Variants of a minibinder against an IPT/TIG domain-containing protein

The target is an IPT/TIG domain-containing protein from Hyphomicrobiales.

Target sequence: MHISFSPMRRDNTLAISKSGDILTINGEAFDFSGLPDGATIPAGEVPCDWIVEPVERIGGDLRLTLILPHGADPSVDVAFPTPLINPPDGPLAIPFDPPPEPMPEVQDEEPADVDG

Starting binder sequence: GPPLRYPILSFPDTPNSPIYARFSAKGGRLRARAVRVDARGRRSPAVVSRRLRRKIREAAIFSYRLAAAQAARQ

Structure prediction before any mutation:
Amino acid sequence: MHISFSPMRRDNTLAISKSGDILTINGEAFDFSGLPDGATIPAGEVPCDWIVEPVERIGGDLRLTLILPHGADPSVDVAFPTPLINPPDGPLAIPFDPPPEPMPEVQDEEPADVDG
Amino acid sequence: GPPLRYPILSFPDTPNSPIYARFSAKGGRLRARAVRVDARGRRSPAVVSRRLRRKIREAAIFSYRLAAAQAARQ
């Protein structure tokens, strides 16, 4: 699996994990295992708002692009993100800018889910 | 209820003319229809190789699963 990122100013967050060709995005699973080699899903045909380019299988390898949400002043690592190339199964590392705050403000008492 | 909307898939065939597969369900069976679109946007039935027809048939279940996932989201 080859996951590219398209940086975009957004307030919501992205959490992704994978299991083979199953990509879970913010708790919703998208199973791409049936996409034949050489086939393309045009971006408007994928039922996921986070996927912004066509989903392709090239040489047996799944290729897709996700929105990378960021704040107003992204770092270089977030503004010019490196794609994930054949990452291991499980939670995937996403480029992000950690806040430099010594003490967090309490503003989300609910589960860590953020509306998409 | 409303019928599922099956995503259209594209397949490479010739350098300038990809083949699009449209999927539907009829009588409890998944069906696939292959079309070409020319430079003027005109659609015509596509004659596909044995290899490509197999890929399109395999993709029919995948297209159904995407449609079902979209319907469940709503």

All structures and binding effects described here are computed predictions, and none has been measured.

Q: Does K55G, in the helix of the starting binder, hurt binding?

A: Yes, it is predicted to hurt. Neither version can be placed reliably on the target, so contacts cannot explain why. Glycine removes a positive charge and tends to destabilise a helix, and either effect could matter. The starting design remains the template, meaning the best design so far, on which the next variant is built.

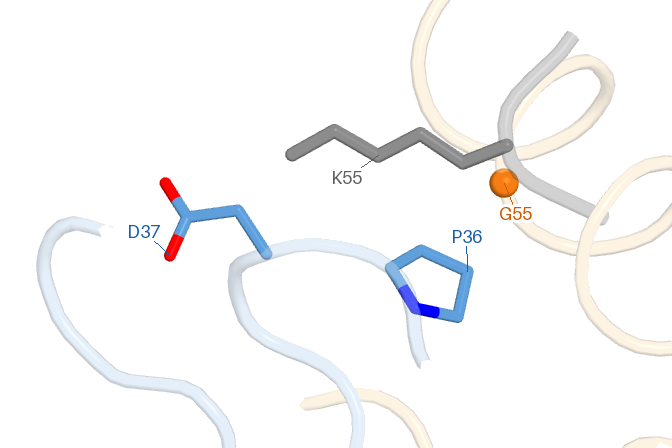
K55G is shown with target P36 and D37, with the old side chain in gray, the new one in orange and the target's residues in blue. Each close-up shows one of several predicted models, with close polar atoms joined by dashes; the description keeps to bonds found in a majority of the models.

Q: Would R5E, in the loop near the binder's N-terminus, leave it binding any differently from the template?

A: Yes, it is expected to bind more weakly. The replacement turns a positive side chain negative, but with no dependable model of either complex, the loss cannot be tied to a particular target residue. The template keeps R5.

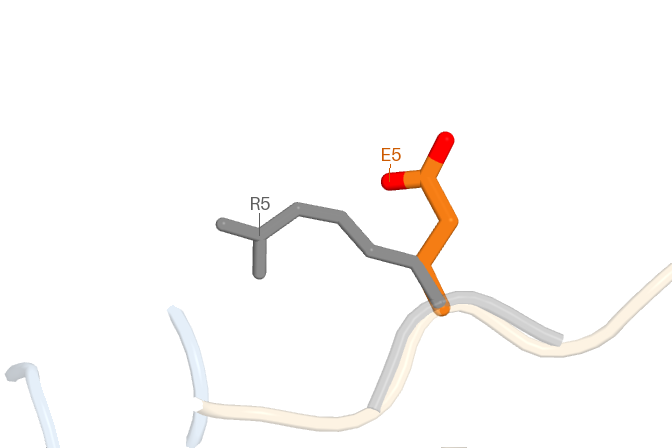
R5E is shown with the old binder laid onto the new pose and no target residue near enough to draw.

Q: Is S10K, in the binder's first strand, favourable or unfavourable for binding?

A: Neither; it looks neutral in the prediction. A small hydroxyl side chain gives way to a long, positively charged one, and the binder's position on the target stays uncertain. The replacement is not carried forward.

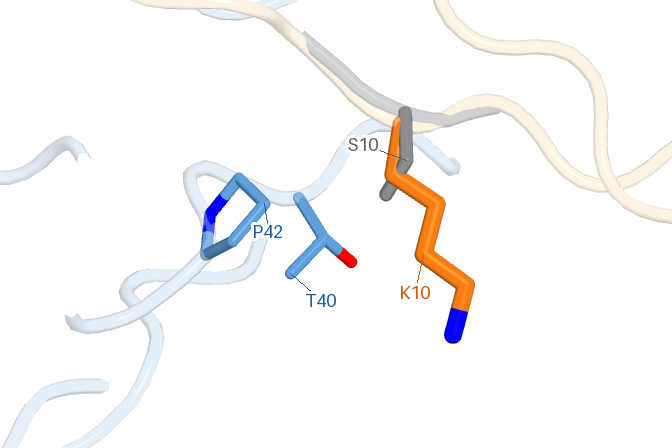
S10K is shown with target T40 and P42.

Q: True or false: R65S, in the helix, would boost the binder's affinity for the target?

A: False; predicted affinity goes down. Serine lacks arginine's charge and is less suited to a helix, which might contribute, though there are no trustworthy contacts to check this against. R65 stays.

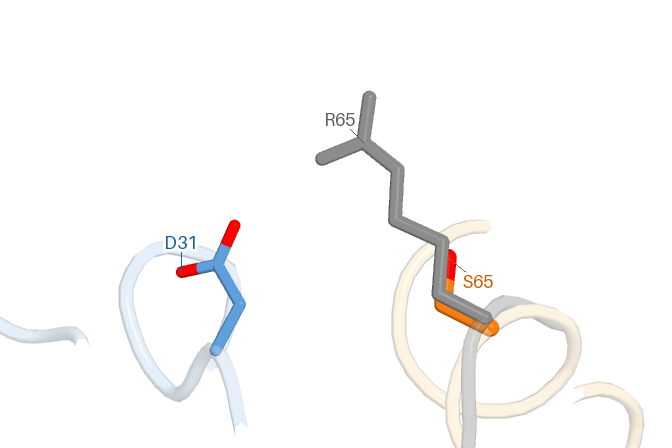
R65S is shown with target D31.

Q: What effect does L66F, in the helix, have on the binder's affinity?

A: Predicted affinity increases. The binder now takes up a well-defined position, with F66 resting against target F32, V46 and P47. These side chains form a hydrophobic patch, and a broad aromatic ring plausibly covers it better than leucine can. This variant becomes the template.

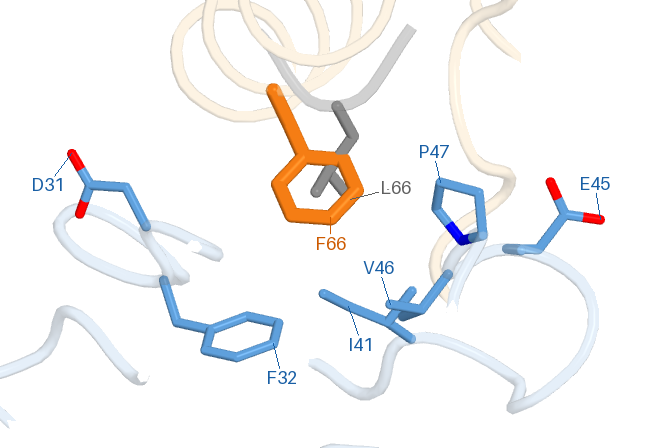
L66F is shown with target D31, F32, I41, E45, V46 and P47.

Q: Before I put F66R on the order sheet, does it hurt binding to the target?

A: Yes, predicted binding suffers badly. The ring that lies against target F32, V46 and P47 is gone, and the model no longer settles on a placement for the binder. Arginine is large too, but burying its charge against a nonpolar patch is probably costly. The template keeps F66.

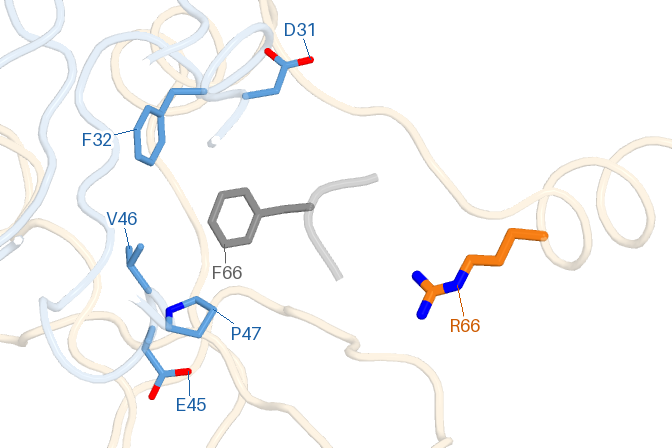
F66R is shown laid onto the earlier design's pose, with target D31, F32, E45, V46 and P47.

Q: Do Y20F in the second strand and F62L in the helix, made together, hurt the binder's binding?

A: Yes, the predicted loss is large. In the template, binder Y20 only grazes target P42, whereas binder F62 nestles against target F32, S33, G34, L35 and I41. The variant has no reliable docked position. Losing the ring at 62 seems a likelier cause than losing the hydroxyl at 20, but the pair does not separate them. Neither is kept.

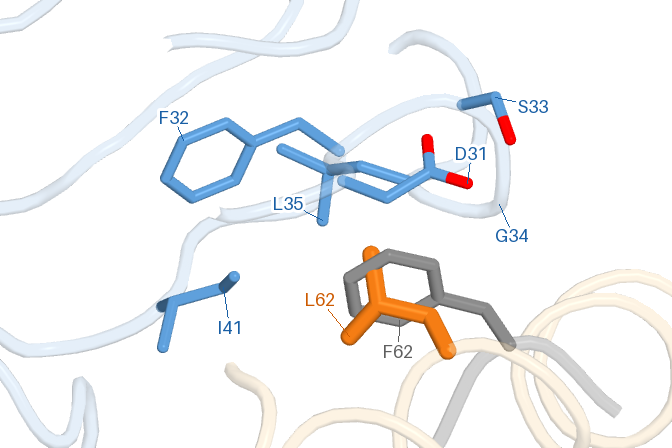
F62L is shown with target D31, F32, S33, G34, L35 and I41.

Q: Would F62N alone leave the binder binding any differently from the template?

A: Yes, far more weakly, according to the prediction, and the arrangement of the complex again becomes uncertain. Asparagine is small and polar, so it presumably cannot stand in for a ring that spans target F32 to L35 and reaches I41. This single replacement shows that the modelled interface depends on binder F62, which stays.

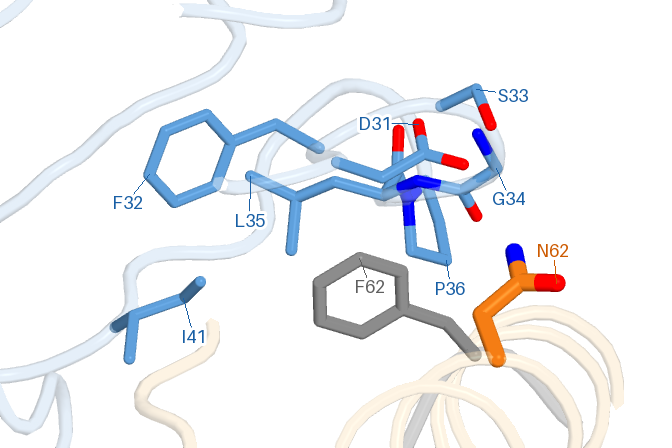
F62N is shown laid onto the earlier design's pose, with target residues D31 to P36 and I41.

Q: Is R73A, at the end of the binder's helix, favourable or unfavourable for binding?

A: Neither; it is computed to be about neutral. Binder R73 donates a hydrogen bond to the backbone of target A29, while alanine makes no lasting contact. In the variant, however, binder Q70 bonds to the backbone of that same residue, which may make up for the loss. The template is unchanged.

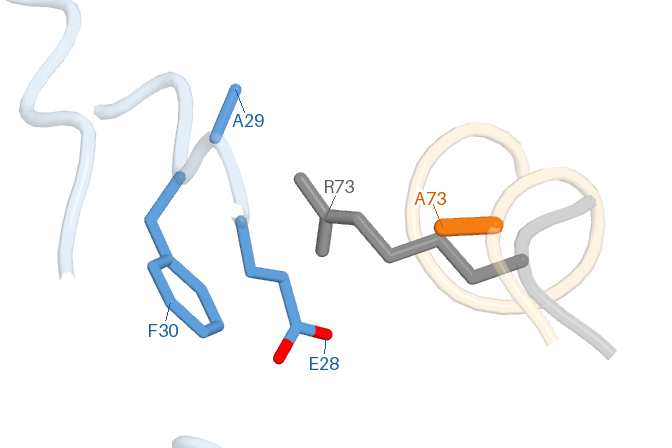
R73A is shown with target E28, A29 and F30.

Q: True or false: L9V, in the first strand, would boost the binder's affinity?

A: True, predicted affinity goes up. Leucine leans on target L35 and I41, while the shorter valine meets target A39 instead. Valine's branched shape suits a strand, and it may also leave more room for binder F62, which shares leucine's two partners. L9V joins the template.

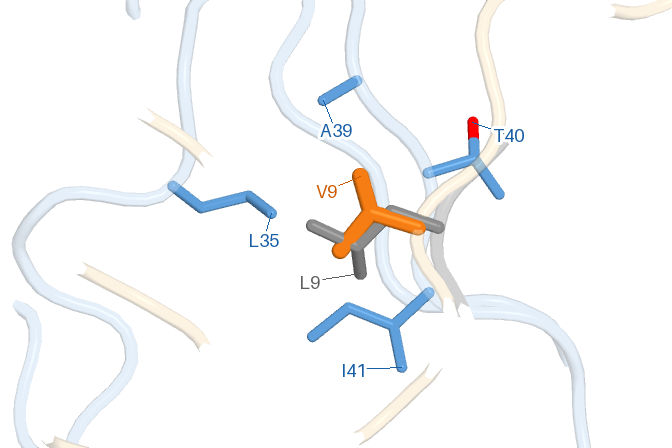
L9V is shown with target L35, A39, T40 and I41.

Q: How does R73Q affect the affinity of the binder for the target?

A: Modelled affinity increases. Arginine at this end of the helix touches target E28 and A29 and hydrogen-bonds to the A29 backbone. Glutamine keeps both interactions with A29 and gives up E28. A positive charge therefore seems unnecessary here, and a shorter, less flexible side chain may make the same bond at lower cost. R73Q is carried forward.

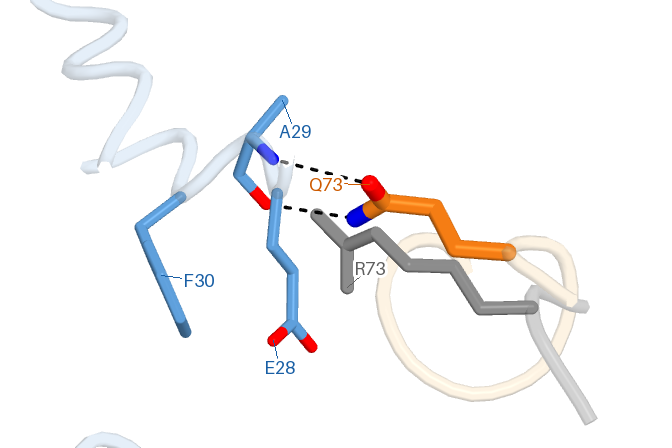
R73Q is shown with target E28, A29 and F30.

Q: Before I order a binder with V9Y in the first strand and Q70M in the helix, does the pair hurt binding?

A: Yes, binding is predicted to suffer severely, and the binder can no longer be placed with confidence. In the template, V9 lightly brushes target L35, A39 and T40, while Q70 bonds to the backbone of target A29 and rests on target F30. Tyrosine may be too bulky for position 9, and methionine's side chain cannot donate that hydrogen bond. Either or both could be responsible, and both are dropped.

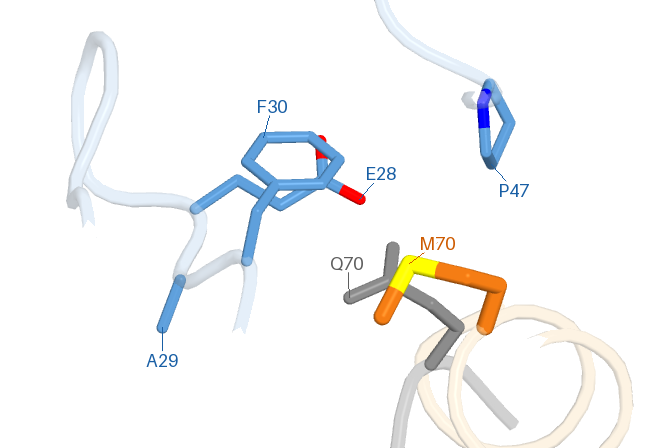
Q70M is shown with target E28, A29, F30 and P47.

Q: Does F66Y, which adds a hydroxyl to this ring on the helix, hurt the binder's binding?

A: Yes, it greatly weakens predicted binding. Binder F66 sits among target F30, D31, F32, V46 and P47, but tyrosine retains only D31 and F32. Binder P7 also loses its contact with target E45. The likely reason is that this snug, largely nonpolar site cannot accommodate the hydroxyl, so the ring shifts. F66 stays.

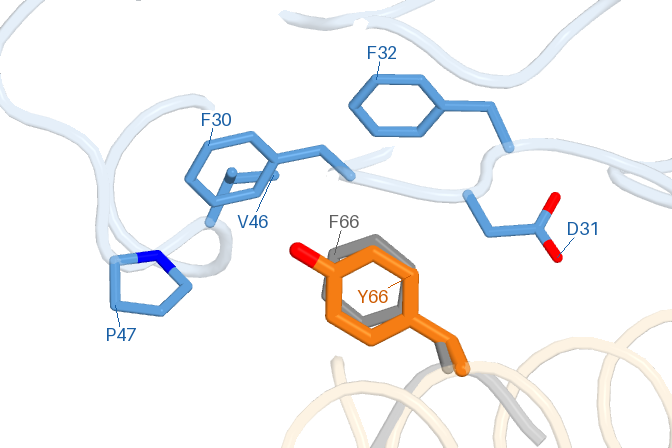
F66Y is shown with target F30, D31, F32, V46 and P47.

Q: Would P18R and Y20R, both in the second strand, leave the binder binding any differently from the template?

A: Yes, it is expected to bind more strongly. Binder P18 has no persistent contact, whereas R18 hydrogen-bonds to target T40. At position 20, tyrosine's faint touch on target P42 disappears and arginine finds no steady partner. The gain could come from the new bond, from removing a proline from a strand, or from added positive charge near an acidic stretch of the target. Both replacements enter the template, with their separate shares unknown.

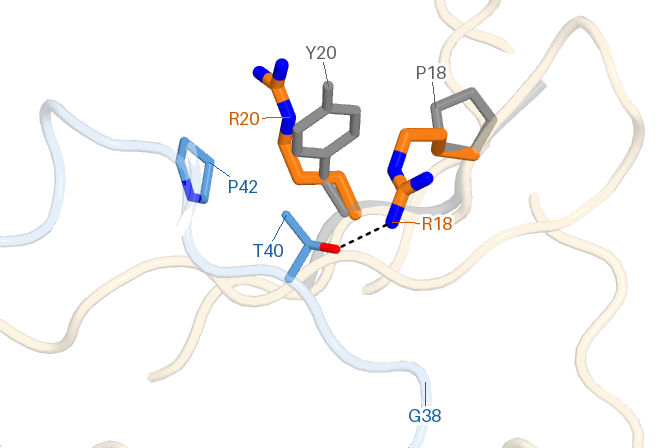
P18R and Y20R are shown with target G38, T40 and P42.

Q: Is the combination of I8L, in the binder's N-terminal loop, and F62T, in its helix, favourable or unfavourable?

A: Strongly unfavourable, in the prediction. L8 keeps isoleucine's packing and backbone hydrogen bond with target E45 and adds target P42. T62 bonds to the backbone of target G34 and L35, but of phenylalanine's packing partners it retains only G34.

Elsewhere, binder F11 and K55 gain contact with target P36, and binder P12 with target G38. Meanwhile binder V9 leaves target A39, binder E58 leaves target P36, and binder Q70 loses its bond to target A29. The new contacts apparently cannot repay the missing ring, although I8L may share the blame. Neither replacement is kept.

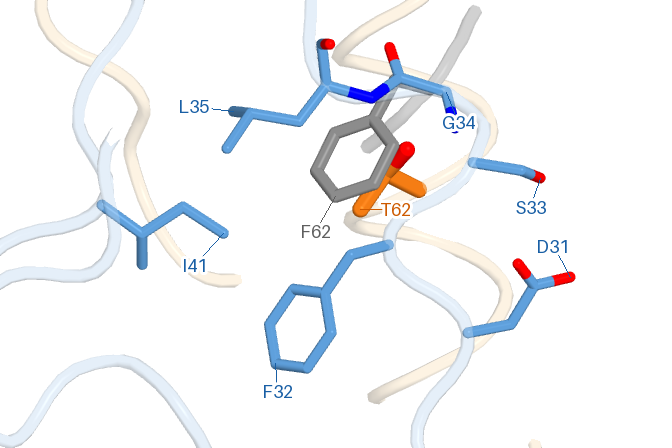
F62T is shown with target D31, F32, S33, G34, L35 and I41.

Q: True or false: Y6M in the N-terminal loop, together with S10E in the first strand, would boost the binder's affinity?

A: True, computed affinity rises. Binder residue 6 only skims target E45, whether it is tyrosine or methionine. E10 preserves serine's backbone-to-backbone hydrogen bond with target T40 and also lies against target P42. That added packing may help, but binder V9 and E58 lose contact with target A39 and P36 respectively, and binder R18 loses its bond to target T40. The contacts thus do not clearly explain the gain or assign it to one replacement. Both are carried forward.

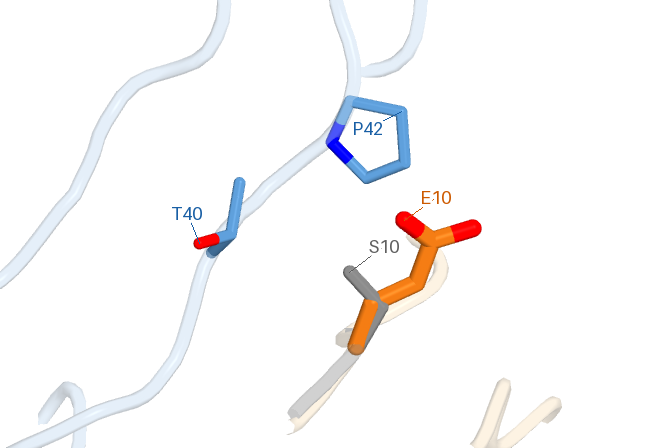
S10E is shown with target T40 and P42.

Q: What is the effect of P12A, in the first strand, on the binder's affinity?

A: There is no discernible effect on predicted affinity. Proline and alanine both make only glancing contact with target G38. Binder V9 gains packing against target A39, and binder F11 against target G38, without evident benefit. The template keeps P12.

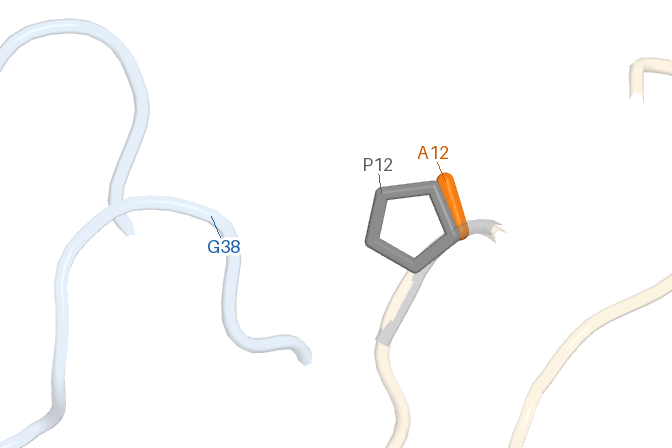
P12A is shown with target G38.

Q: Before I order F62N in the current template's helix, does it hurt binding in this setting?

A: Yes, predicted binding falls sharply. This time the binder holds a defined position, with N62 touching target G34 and bonding to its backbone, but the packing against target F32, S33, L35 and I41 is lost. Binder K55 also loses its bond to the backbone of target D37, and binder A59 and F66 part from target P36 and P47 respectively. This suggests that the F62 ring helps seat the neighbouring turns of the helix. The replacement is not kept.

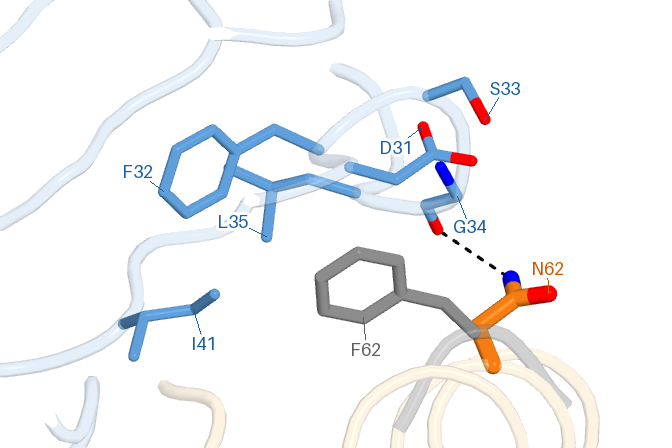
F62N is shown with target D31, F32, S33, G34, L35 and I41.

The best design overall carries Y6M, L9V, S10E, P18R, Y20R, L66F and R73Q. It is predicted to bind far better than the starting design, and its interface is modelled with confidence.

Final binder sequence: GPPLRMPIVEFPDTPNSRIRARFSAKGGRLRARAVRVDARGRRSPAVVSRRLRRKIREAAIFSYRFAAAQAAQQ

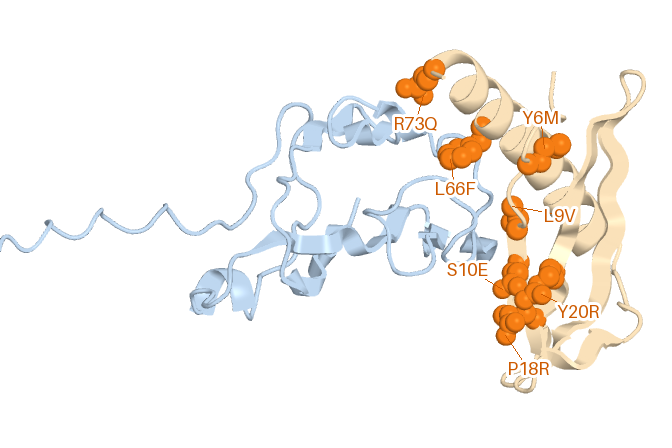
The whole final complex is shown with the target in pale blue, the binder in pale orange and the side chains that differ from the start as orange spheres.

Q: What does this target want from a binder?

A: Above all, the predictions favour two phenylalanines on one face of the binder's helix. F62 covers target F32 to L35 and I41, and F66 fits among target F30, D31, F32, V46 and P47. Hydrogen-bond donors flank this core. On one side, binder Q70 and Q73 reach the backbone of target A29, with glutamine preferred over arginine at 73. On the other, binder K55 reaches the backbone of target D37, near where the small binder A59 rests on target P36.

The binder's N-terminal loop and first strand complete the modelled interface. R5 bonds to the backbone of target G44, P7 and I8 lie against target E45, and F11 rests on target A39. E10 pairs its backbone with target T40 and, like I8, touches target P42. The predictions prefer compact valine to leucine at position 9, and they support R18 with R20, and M6 with E10, as pairs.

The predictions argue most strongly against arginine or tyrosine at 66 and asparagine at 62. Leucine or threonine at 62, and tyrosine at 9 with methionine at 70, also fare very poorly, though only tested in double replacements. K55G, R5E and R65S each lower the predicted affinity of the starting design. At the centre of this site, the models favour close aromatic packing over new hydrogen bonds gained at its expense.